Researcher: The target is glutaredoxin from Pseudomonadota: MSLPDPSASHVIVFSSPFCGYCAAAKRLLMNKNADFIEINILSSPERRQEMIDLSGRRSVPQIFVGGQHIGGYTELSALDASGELDALLADGR

The starting antibody Fv, numbered sequentially along each chain, is: VH: QVQLVQSGAEVKKPGSSVKVSCKASGGTSLFPIDSWVRQAPGQGLEWMGSILIKFRVTNYAQKFQGRVTITADESTSTAYMELSSLRSEDTAVYYCARGEGLGLAHWGQGTLVTVSS VL: DIQMTQSPSSVSASVGDRVTITCRASQGIRNKLNWYQQKPGKAPKLLIYAADRLQSGVPSRFSGSGSGTDFTLTISSLQPEDFATYYCQQRGPGSTFGQGTKVEIK

Computed backbone of the complex, before any changes:
């Protein structure tokens, strides 16, 4: 469980409560010992619009690593399965 | 090649506040994170806090919690650090620095703040 | 609260020497450790991030190693421009710098 901490991470997760894929994405990242900054879009039209503008997607989760848009849980899971996610998490900016 | 330019040196009385600005230019980062680090004369580096500018998310060192406020204005690409209830031991050079959470690759020139009675 | 302890506090060395500086965290921080160089009157310069990744433009004589709680910065052959103070930094949760190690001319 990570606290919001901009000094700690280059991983950003847009999420909302009661979102199964959001929980799965966060669990995957926690299992890799990757800290992340969670941006909750519930009750915030501004945050939701920021997610749409940055990702081109309307659904949560949306994940960025080092400024690179990964996509949602499906894309994150695919990168993990290929072994590419570990390198992305280590390389950051 | 981001450049960080800070506001000029200040002399302050105990009990007052100081607000140091840090203007960024030339950066291409989607999620800039600005950190504030100070260094008292002859002393080491001390982290004060950071801000994820895009979302205005802050984290402060426990030592400064309640006295420091870090803000940003994305439209002017400027971050601010305000330290209140100043004391003589707050005399230091205050740096802003930028990274995306891994390392602070870019540093401002530093702002000397002198607190004297 | 994560404490970062550097040793030694200072090193007296000659050009060409191998210099090793250590940094110990009070609890595990995985690879979330950076190294900086600072010369008098100047802002710090990032050397190493993520424990062992060399920052762009930094000479290859600088290397970092370690994970968990024990970390090392090594300068394989000290050059005249390497006389400076070196700091480690843990980068989450929060951030803490070590107290610094001054590398001086013997």
């Amino acid at each position: 469980m990570s606290l919001p901490d901009p000094s700690a991470s280059h991983v950003i997760v847009f999420s909302s409560p009661f979102c199964g894929y959001c929980a799965a994405a966060k669990r995957l990242l926690m299992n890799k010992n990757a800290d992340f900054i969670e941006i909750n879009i519930l009750s915030s039209p501004e945050r939701r619009q920021e997610m749409i503008d940055l990702s081109g997607r309307r659904s949560v989760p949306q994940i960025f690593v080092g400024g690179q848009h990964i996509g949602g849980y499906t894309e994150l899971s695919a990168l993990d399965a290929s072994g590419e996610l570990d390198a992305l998490l280590a390389d950051g900016r | 090649q981001v450049q960080l330019v800070q506001s000029g040196a200040e002399v302050k009385k105990p009990g007052s506040s100081v607000k140091v600005s840090c203007k960024a230019s030339g950066g291409t980062s989607l999620f800039p994170i600005d950190s504030w680090v100070r260094q008292a004369p002859g002393q080491g580096l001390e982290w004060m806090g950071s801000i994820l500018i895009k979302f205005r998310v802050t984290n402060y060192a426990q030592k400064f919690q309640g006295r420091v406020t870090i803000t940003a204005d994305e439209s002017t690409s400027t971050a601010y650090m305000e330290l209140s209830s100043l004391r003589s031991e707050d005399t230091a050079v205050y740096y802003c620095a930028r990274g995306e959470g891994l390392g602070l690759a870019h540093w401002g020139q530093g702002t000397l703040v002198t607190v004297s009675s | 609260d994560i404490q970062m302890t550097q040793s030694p506090s200072s090193v007296s060395a000659s050009v060409g020497d191998r210099v090793t500086i250590t940094c110990r965290a009070s609890q595990g921080i995985r690879n979330k450790l950076n190294w900086y160089q600072q010369k008098p009157g100047k802002a710090p310069k990032l050397l190493i991030y993520a424990a062992d990744r060399l920052q762009s433009g930094v000479p290859s004589r600088f290397s970092g190693s370690g994970s968990g709680t024990d970390f090392t910065l090594t300068i394989s052959s000290l050059q005249p421009e390497d006389f400076a103070t070196y700091y480690c930094q843990q980068r989450g949760p929060g951030s803490t710098f070590g107290q610094g190690t001054k590398v001086e001319i013997k």

Modeller: All structures and effects here are computed, not measured, and come from comparing predicted interfaces.

Researcher: Does heavy-chain S29F lose or gain affinity?

Modeller: Neither, by prediction. Neither serine nor phenylalanine at this CDR-H1 position makes steady target contact, so the baseline stands.

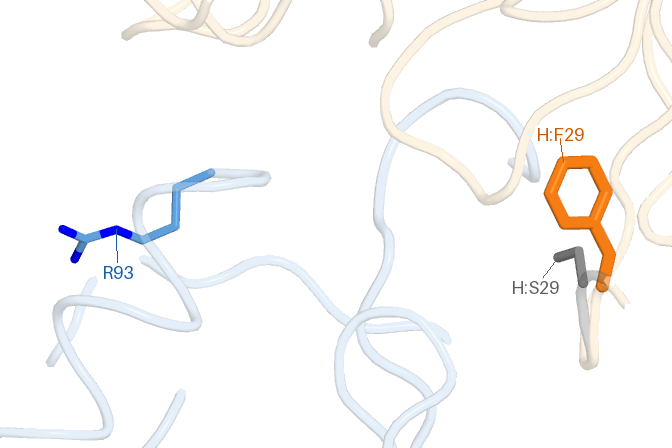
Heavy-chain S29F with target R93, showing the old side chain in gray, the new in orange and the target in blue. Each close-up shows one of several predicted models, with close polar atoms joined by dashes; the text follows the consensus of the predictions, so the two can differ.

Researcher: Would heavy-chain S50F leave binding unaffected?

Modeller: No, predicted binding drops. The small CDR-H2 serine sits against target P6, whereas phenylalanine yields no reliable pose, perhaps for lack of room.

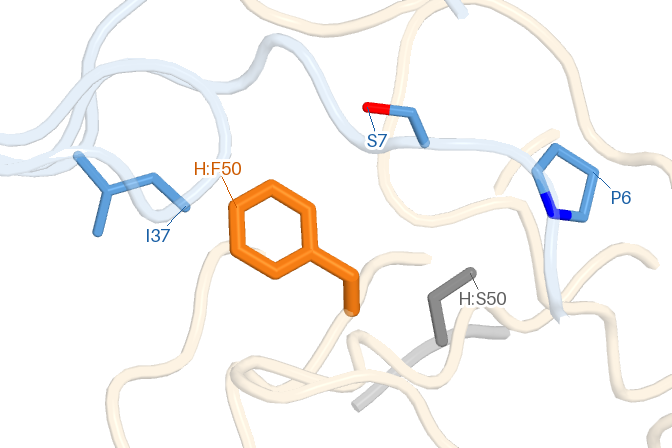
Heavy-chain S50F with target P6, S7 and I37.

Researcher: Is light-chain G94E likely to strengthen binding?

Modeller: No, it is predicted to be neutral, and serves no better than the baseline. The CDR-L3 glycine's backbone hydrogen bonds to target D5 and S7 vanish as the pose shifts. New packing by heavy-chain L52 and V57 on the target's N-terminus may compensate.

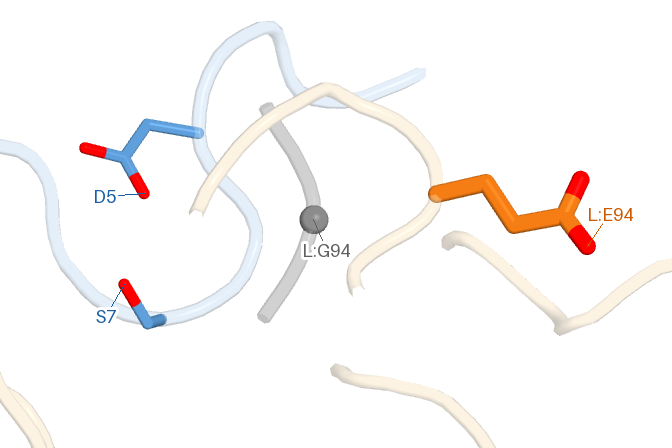
Light-chain G94E with target D5 and S7.

Researcher: Is binding lost with heavy-chain S29D?

Modeller: No, predicted binding is preserved. Aspartate finds no steady partner either, which may explain this position's tolerance. Serine stays.

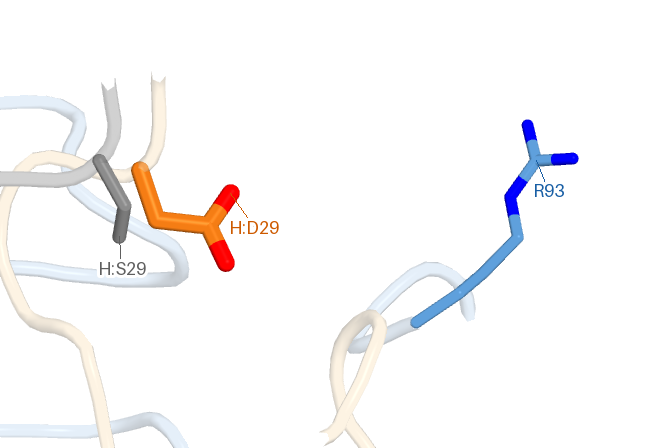
Heavy-chain S29D with target R93.

Researcher: Would heavy-chain V57I loosen the grip?

Modeller: No, the modelled grip tightens. Valine in CDR-H2 only grazes the target, while isoleucine packs against target P4, its extra carbon plausibly closing a gap. This becomes the baseline.

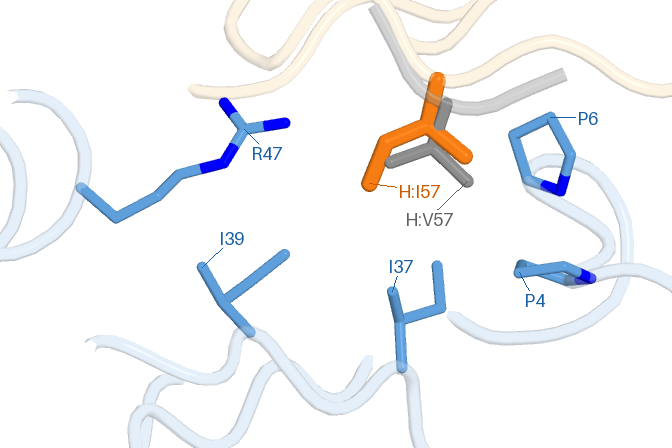
Heavy-chain V57I with target P4, P6, I37, I39 and R47.

Researcher: Should light-chain K32H bind worse than that baseline?

Modeller: Yes, far worse in the prediction. The CDR-L1 lysine forms a salt bridge with target D35. Histidine, shorter and mostly uncharged, hydrogen-bonds to target H10 instead. The pose shifts and heavy-chain F55 leaves target I12 and L54, suggesting the bridge helps position the binder.

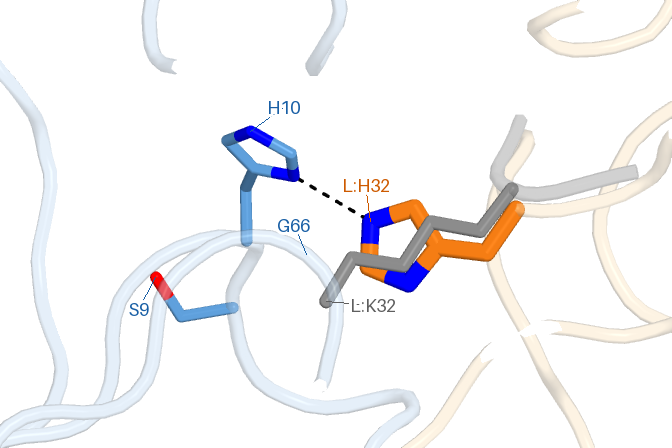
Light-chain K32H with target S9, H10 and G66, the old binder laid onto the new pose.

Researcher: Does heavy-chain G99K lose or gain affinity?

Modeller: It gains predicted affinity and becomes the baseline. Glycine in CDR-H3 has no steady contact, but lysine hydrogen-bonds to the backbone of target P6, S7 and S9. Its ammonium group suits backbone carbonyls, apparently outweighing some contacts lost by heavy-chain F31 and F55.

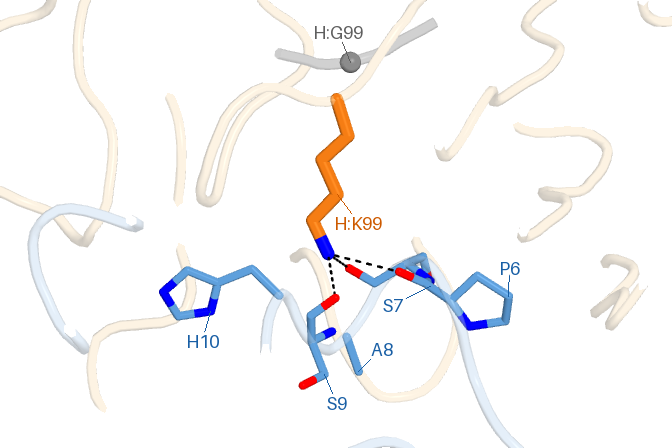
Heavy-chain G99K with target P6, S7, A8, S9 and H10.

Researcher: Would light-chain R30Y leave binding unaffected?

Modeller: Yes, essentially, in the prediction, so the baseline holds. Tyrosine keeps this CDR-L1 position's packing on target N33, but gives up arginine's hydrogen bonds there and its salt bridge to target D35. Those bonds seem dispensable.

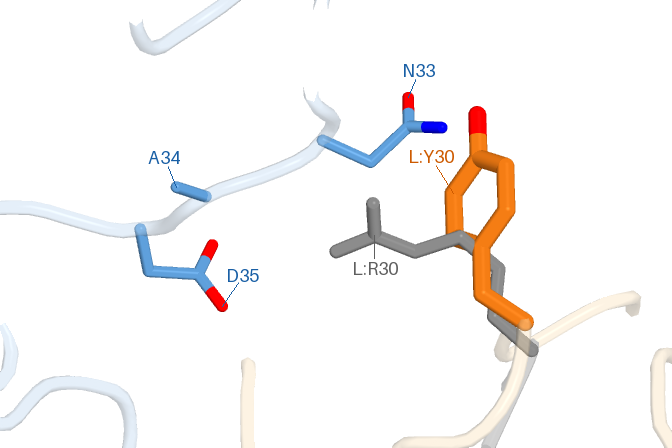
Light-chain R30Y with target N33, A34 and D35.

Researcher: Are heavy-chain F31V, L52W and K99N together likely to strengthen binding?

Modeller: No, they are predicted to weaken it greatly. In CDR-H1, phenylalanine covers target I12, L54 and F64, while valine reaches only I12. Tryptophan in CDR-H2 adds target I12 to leucine's contacts, but asparagine loses all of lysine's hydrogen bonds. The blame cannot be divided among them.

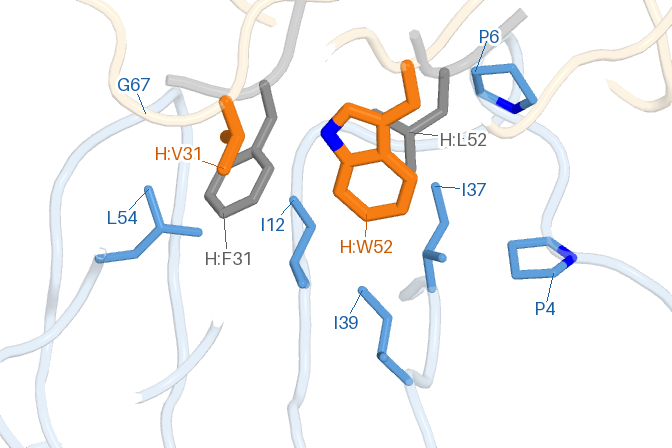
Heavy-chain F31V and L52W with target P4, P6, I12, I37, I39, L54 and G67.

Researcher: Is binding lost with heavy-chain E100R plus light-chain R30Y and Q55E?

Modeller: No, predicted binding improves, and all three enter the baseline. In CDR-H3, a salt bridge to target R93 gives way to arginine packing against it despite their like charges. Tyrosine again packs on target N33, and light-chain position 55 has no steady contact before or after. Light-chain R91 gains a salt bridge to target D35, which may help, but no single edit can be credited.

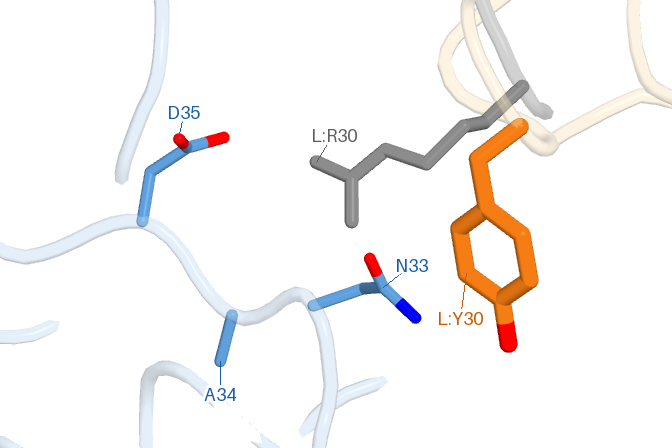
Light-chain R30Y with target N33, A34 and D35.

Researcher: Would heavy-chain K99R loosen the grip?

Modeller: Yes, the modelled grip loosens. Arginine keeps lysine's hydrogen bonds and adds packing on target H10. However, heavy-chain L52 and I57 lose target P6, and light-chain R91 loses its salt bridge. The bulkier tip may displace its neighbours.

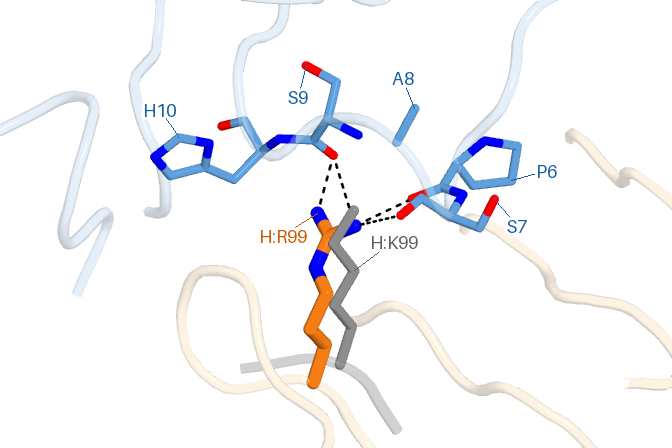
Heavy-chain K99R with target P6, S7, A8, S9 and H10.

Researcher: Should a variant with heavy-chain L30D, F55L and N59G bind worse?

Modeller: Yes, it is expected to bind far worse. Aspartate gives up leucine's CDR-H1 packing on target F64 and G67. In CDR-H2, leucine keeps much of phenylalanine's packing but only a backbone hydrogen bond with target R47, and glycine loses asparagine's hydrogen bond to target D5. Any of these could contribute.

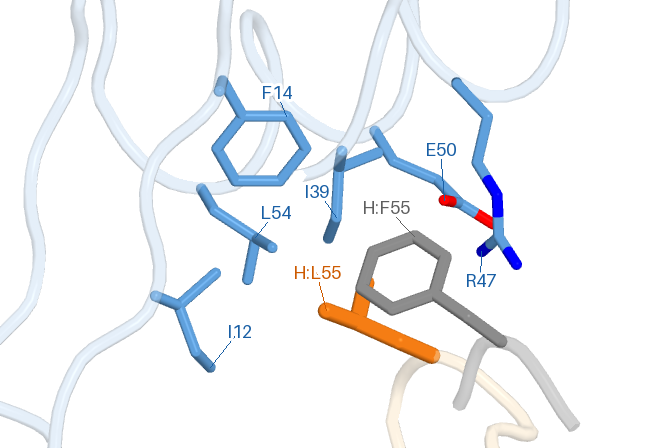
Heavy-chain F55L with target I12, F14, I39, R47, E50 and L54.

Researcher: Does light-chain G94P lose or gain affinity?

Modeller: It loses a great deal of predicted affinity. The backbone hydrogen bond to target D5 disappears, the pose shifts, and heavy-chain I33 and S50 lose target P6 and S7. Glutamate also lost that bond, harmlessly, on an earlier baseline, so proline's rigidity may be the trouble.

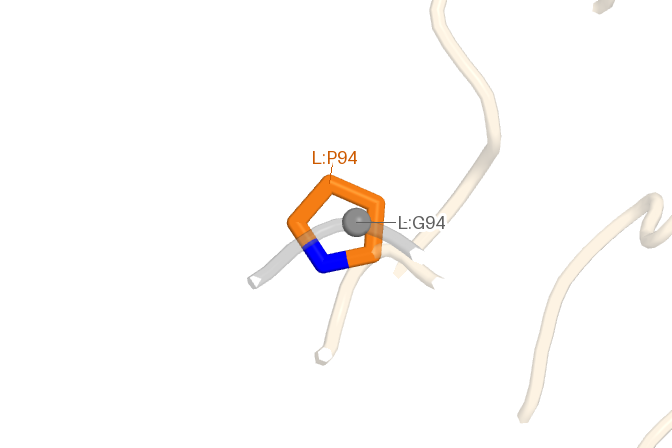
Light-chain G94P, with the old binder laid onto the new pose and no target residue close enough to draw.

Researcher: Would heavy-chain K54V, I57R and L102Q leave binding unaffected?

Modeller: No, predicted binding drops sharply, and no dependable pose emerges. In the baseline, the lysine forms a salt bridge with target E50, the isoleucine packs on target P4 and P6, and the CDR-H3 leucine on target H10 and A90. Removing a charge pair while making two nonpolar contacts polar is a plausible cause, though the edits are not separated.

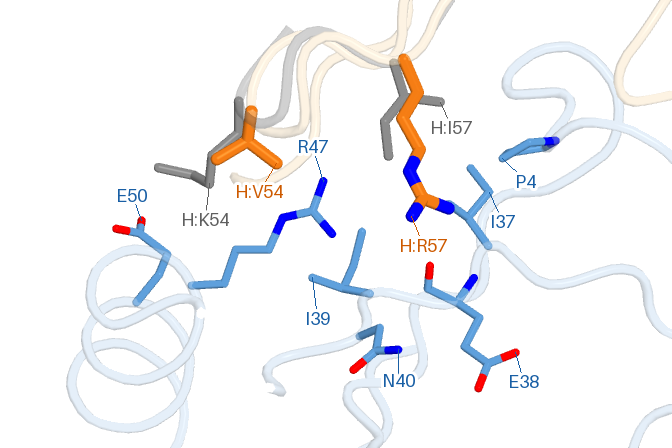
Heavy-chain I57R and K54V with target P4, I37, E38, I39, N40, R47 and E50, the variant laid onto the earlier pose.

Researcher: Is light-chain Y49N likely to strengthen binding?

Modeller: No, it is predicted to weaken it greatly. This framework tyrosine only brushes target A90 and D91, so direct contacts explain little. With asparagine, heavy-chain L102 loses target A90 and light-chain R91 loses target D35, so the ring may support nearby loops.

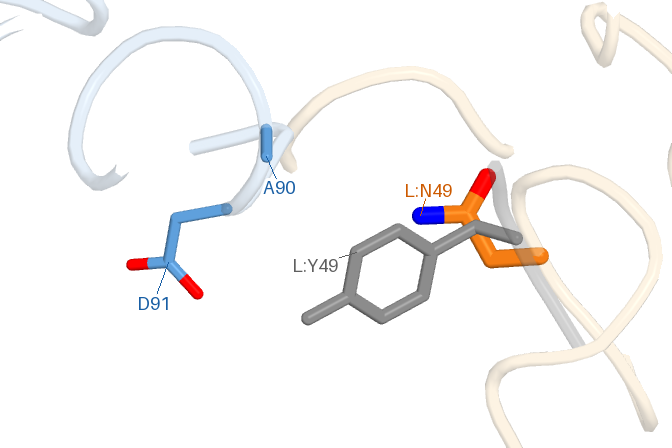
Light-chain Y49N with target A90 and D91.

Researcher: Is binding lost with heavy-chain L52Y?

Modeller: Yes, predicted binding declines steeply. Leucine packs on target P6 and I37, while tyrosine trades P6 for I12. The pose shifts, and heavy-chain L30, I33 and S50 lose contacts. The ring is probably too bulky, which would also fit the earlier tryptophan variant.

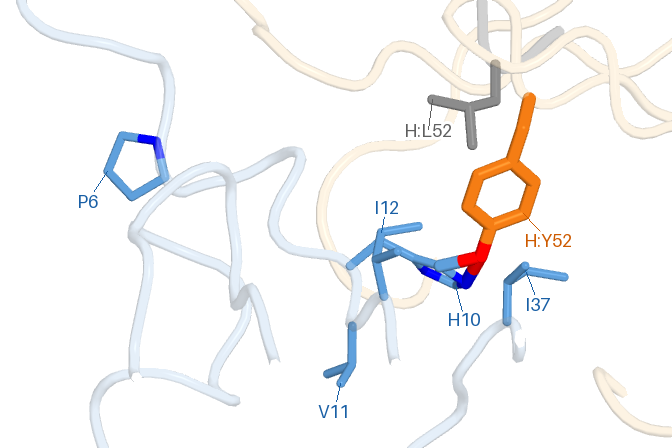
Heavy-chain L52Y with target P6, H10, V11, I12 and I37.

Researcher: Would heavy-chain K99R and R100E with light-chain Y30R loosen the grip?

Modeller: Yes, the modelled grip loosens. The light-chain arginine regains its salt bridge to target D35, but the glutamate hardly reaches target R93. Heavy-chain R99 bonds to the backbone of target P6 and S9 but no longer S7. K99R is unfavorable alone, so the two reversions are hard to judge.

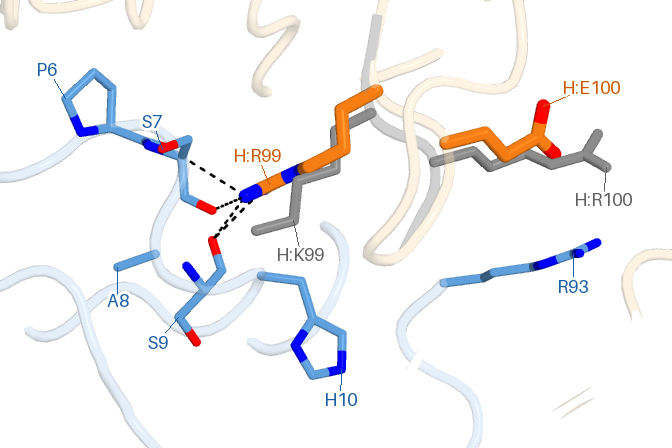
Heavy-chain K99R and R100E with target P6, S7, A8, S9, H10 and R93.

Researcher: Which design is best overall?

Modeller: The one with heavy-chain V57I, G99K and E100R and light-chain R30Y and Q55E, predicted to bind far better than the start through a confidently modelled interface: VH: QVQLVQSGAEVKKPGSSVKVSCKASGGTSLFPIDSWVRQAPGQGLEWMGSILIKFRITNYAQKFQGRVTITADESTSTAYMELSSLRSEDTAVYYCARKRGLGLAHWGQGTLVTVSS VL: DIQMTQSPSSVSASVGDRVTITCRASQGIYNKLNWYQQKPGKAPKLLIYAADRLESGVPSRFSGSGSGTDFTLTISSLQPEDFATYYCQQRGPGSTFGQGTKVEIK

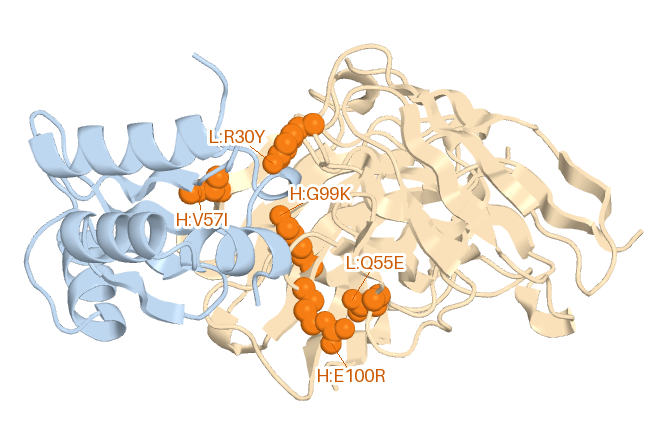
The final complex, with the target pale blue, the binder pale orange and side chains that differ from the start as orange spheres.

Researcher: What does this target want from a binder?

Modeller: The predictions favor a close fit around the target's N-terminal loop: heavy-chain K99 bonding to its backbone, I57 and L52 against its prolines, and a small side chain at heavy-chain 50. They favor positive partners for target D35, especially light-chain K32, and the aromatic light-chain Y49 at the edge.

Heavy-chain L30, F31 and F55 cover the target's hydrophobic patch around I12, F14 and F64, while heavy-chain K54, N59 and L102 engage target E50, D5 and H10 respectively. These six look worth keeping, though the evidence comes only from combined edits.

Heavy-chain 29 and light-chain 30 tolerate the replacements tried. The predictions disfavor aromatic rings at heavy-chain 50 and 52, arginine at heavy-chain 99, histidine at light-chain 32, asparagine at light-chain 49 and proline at light-chain 94.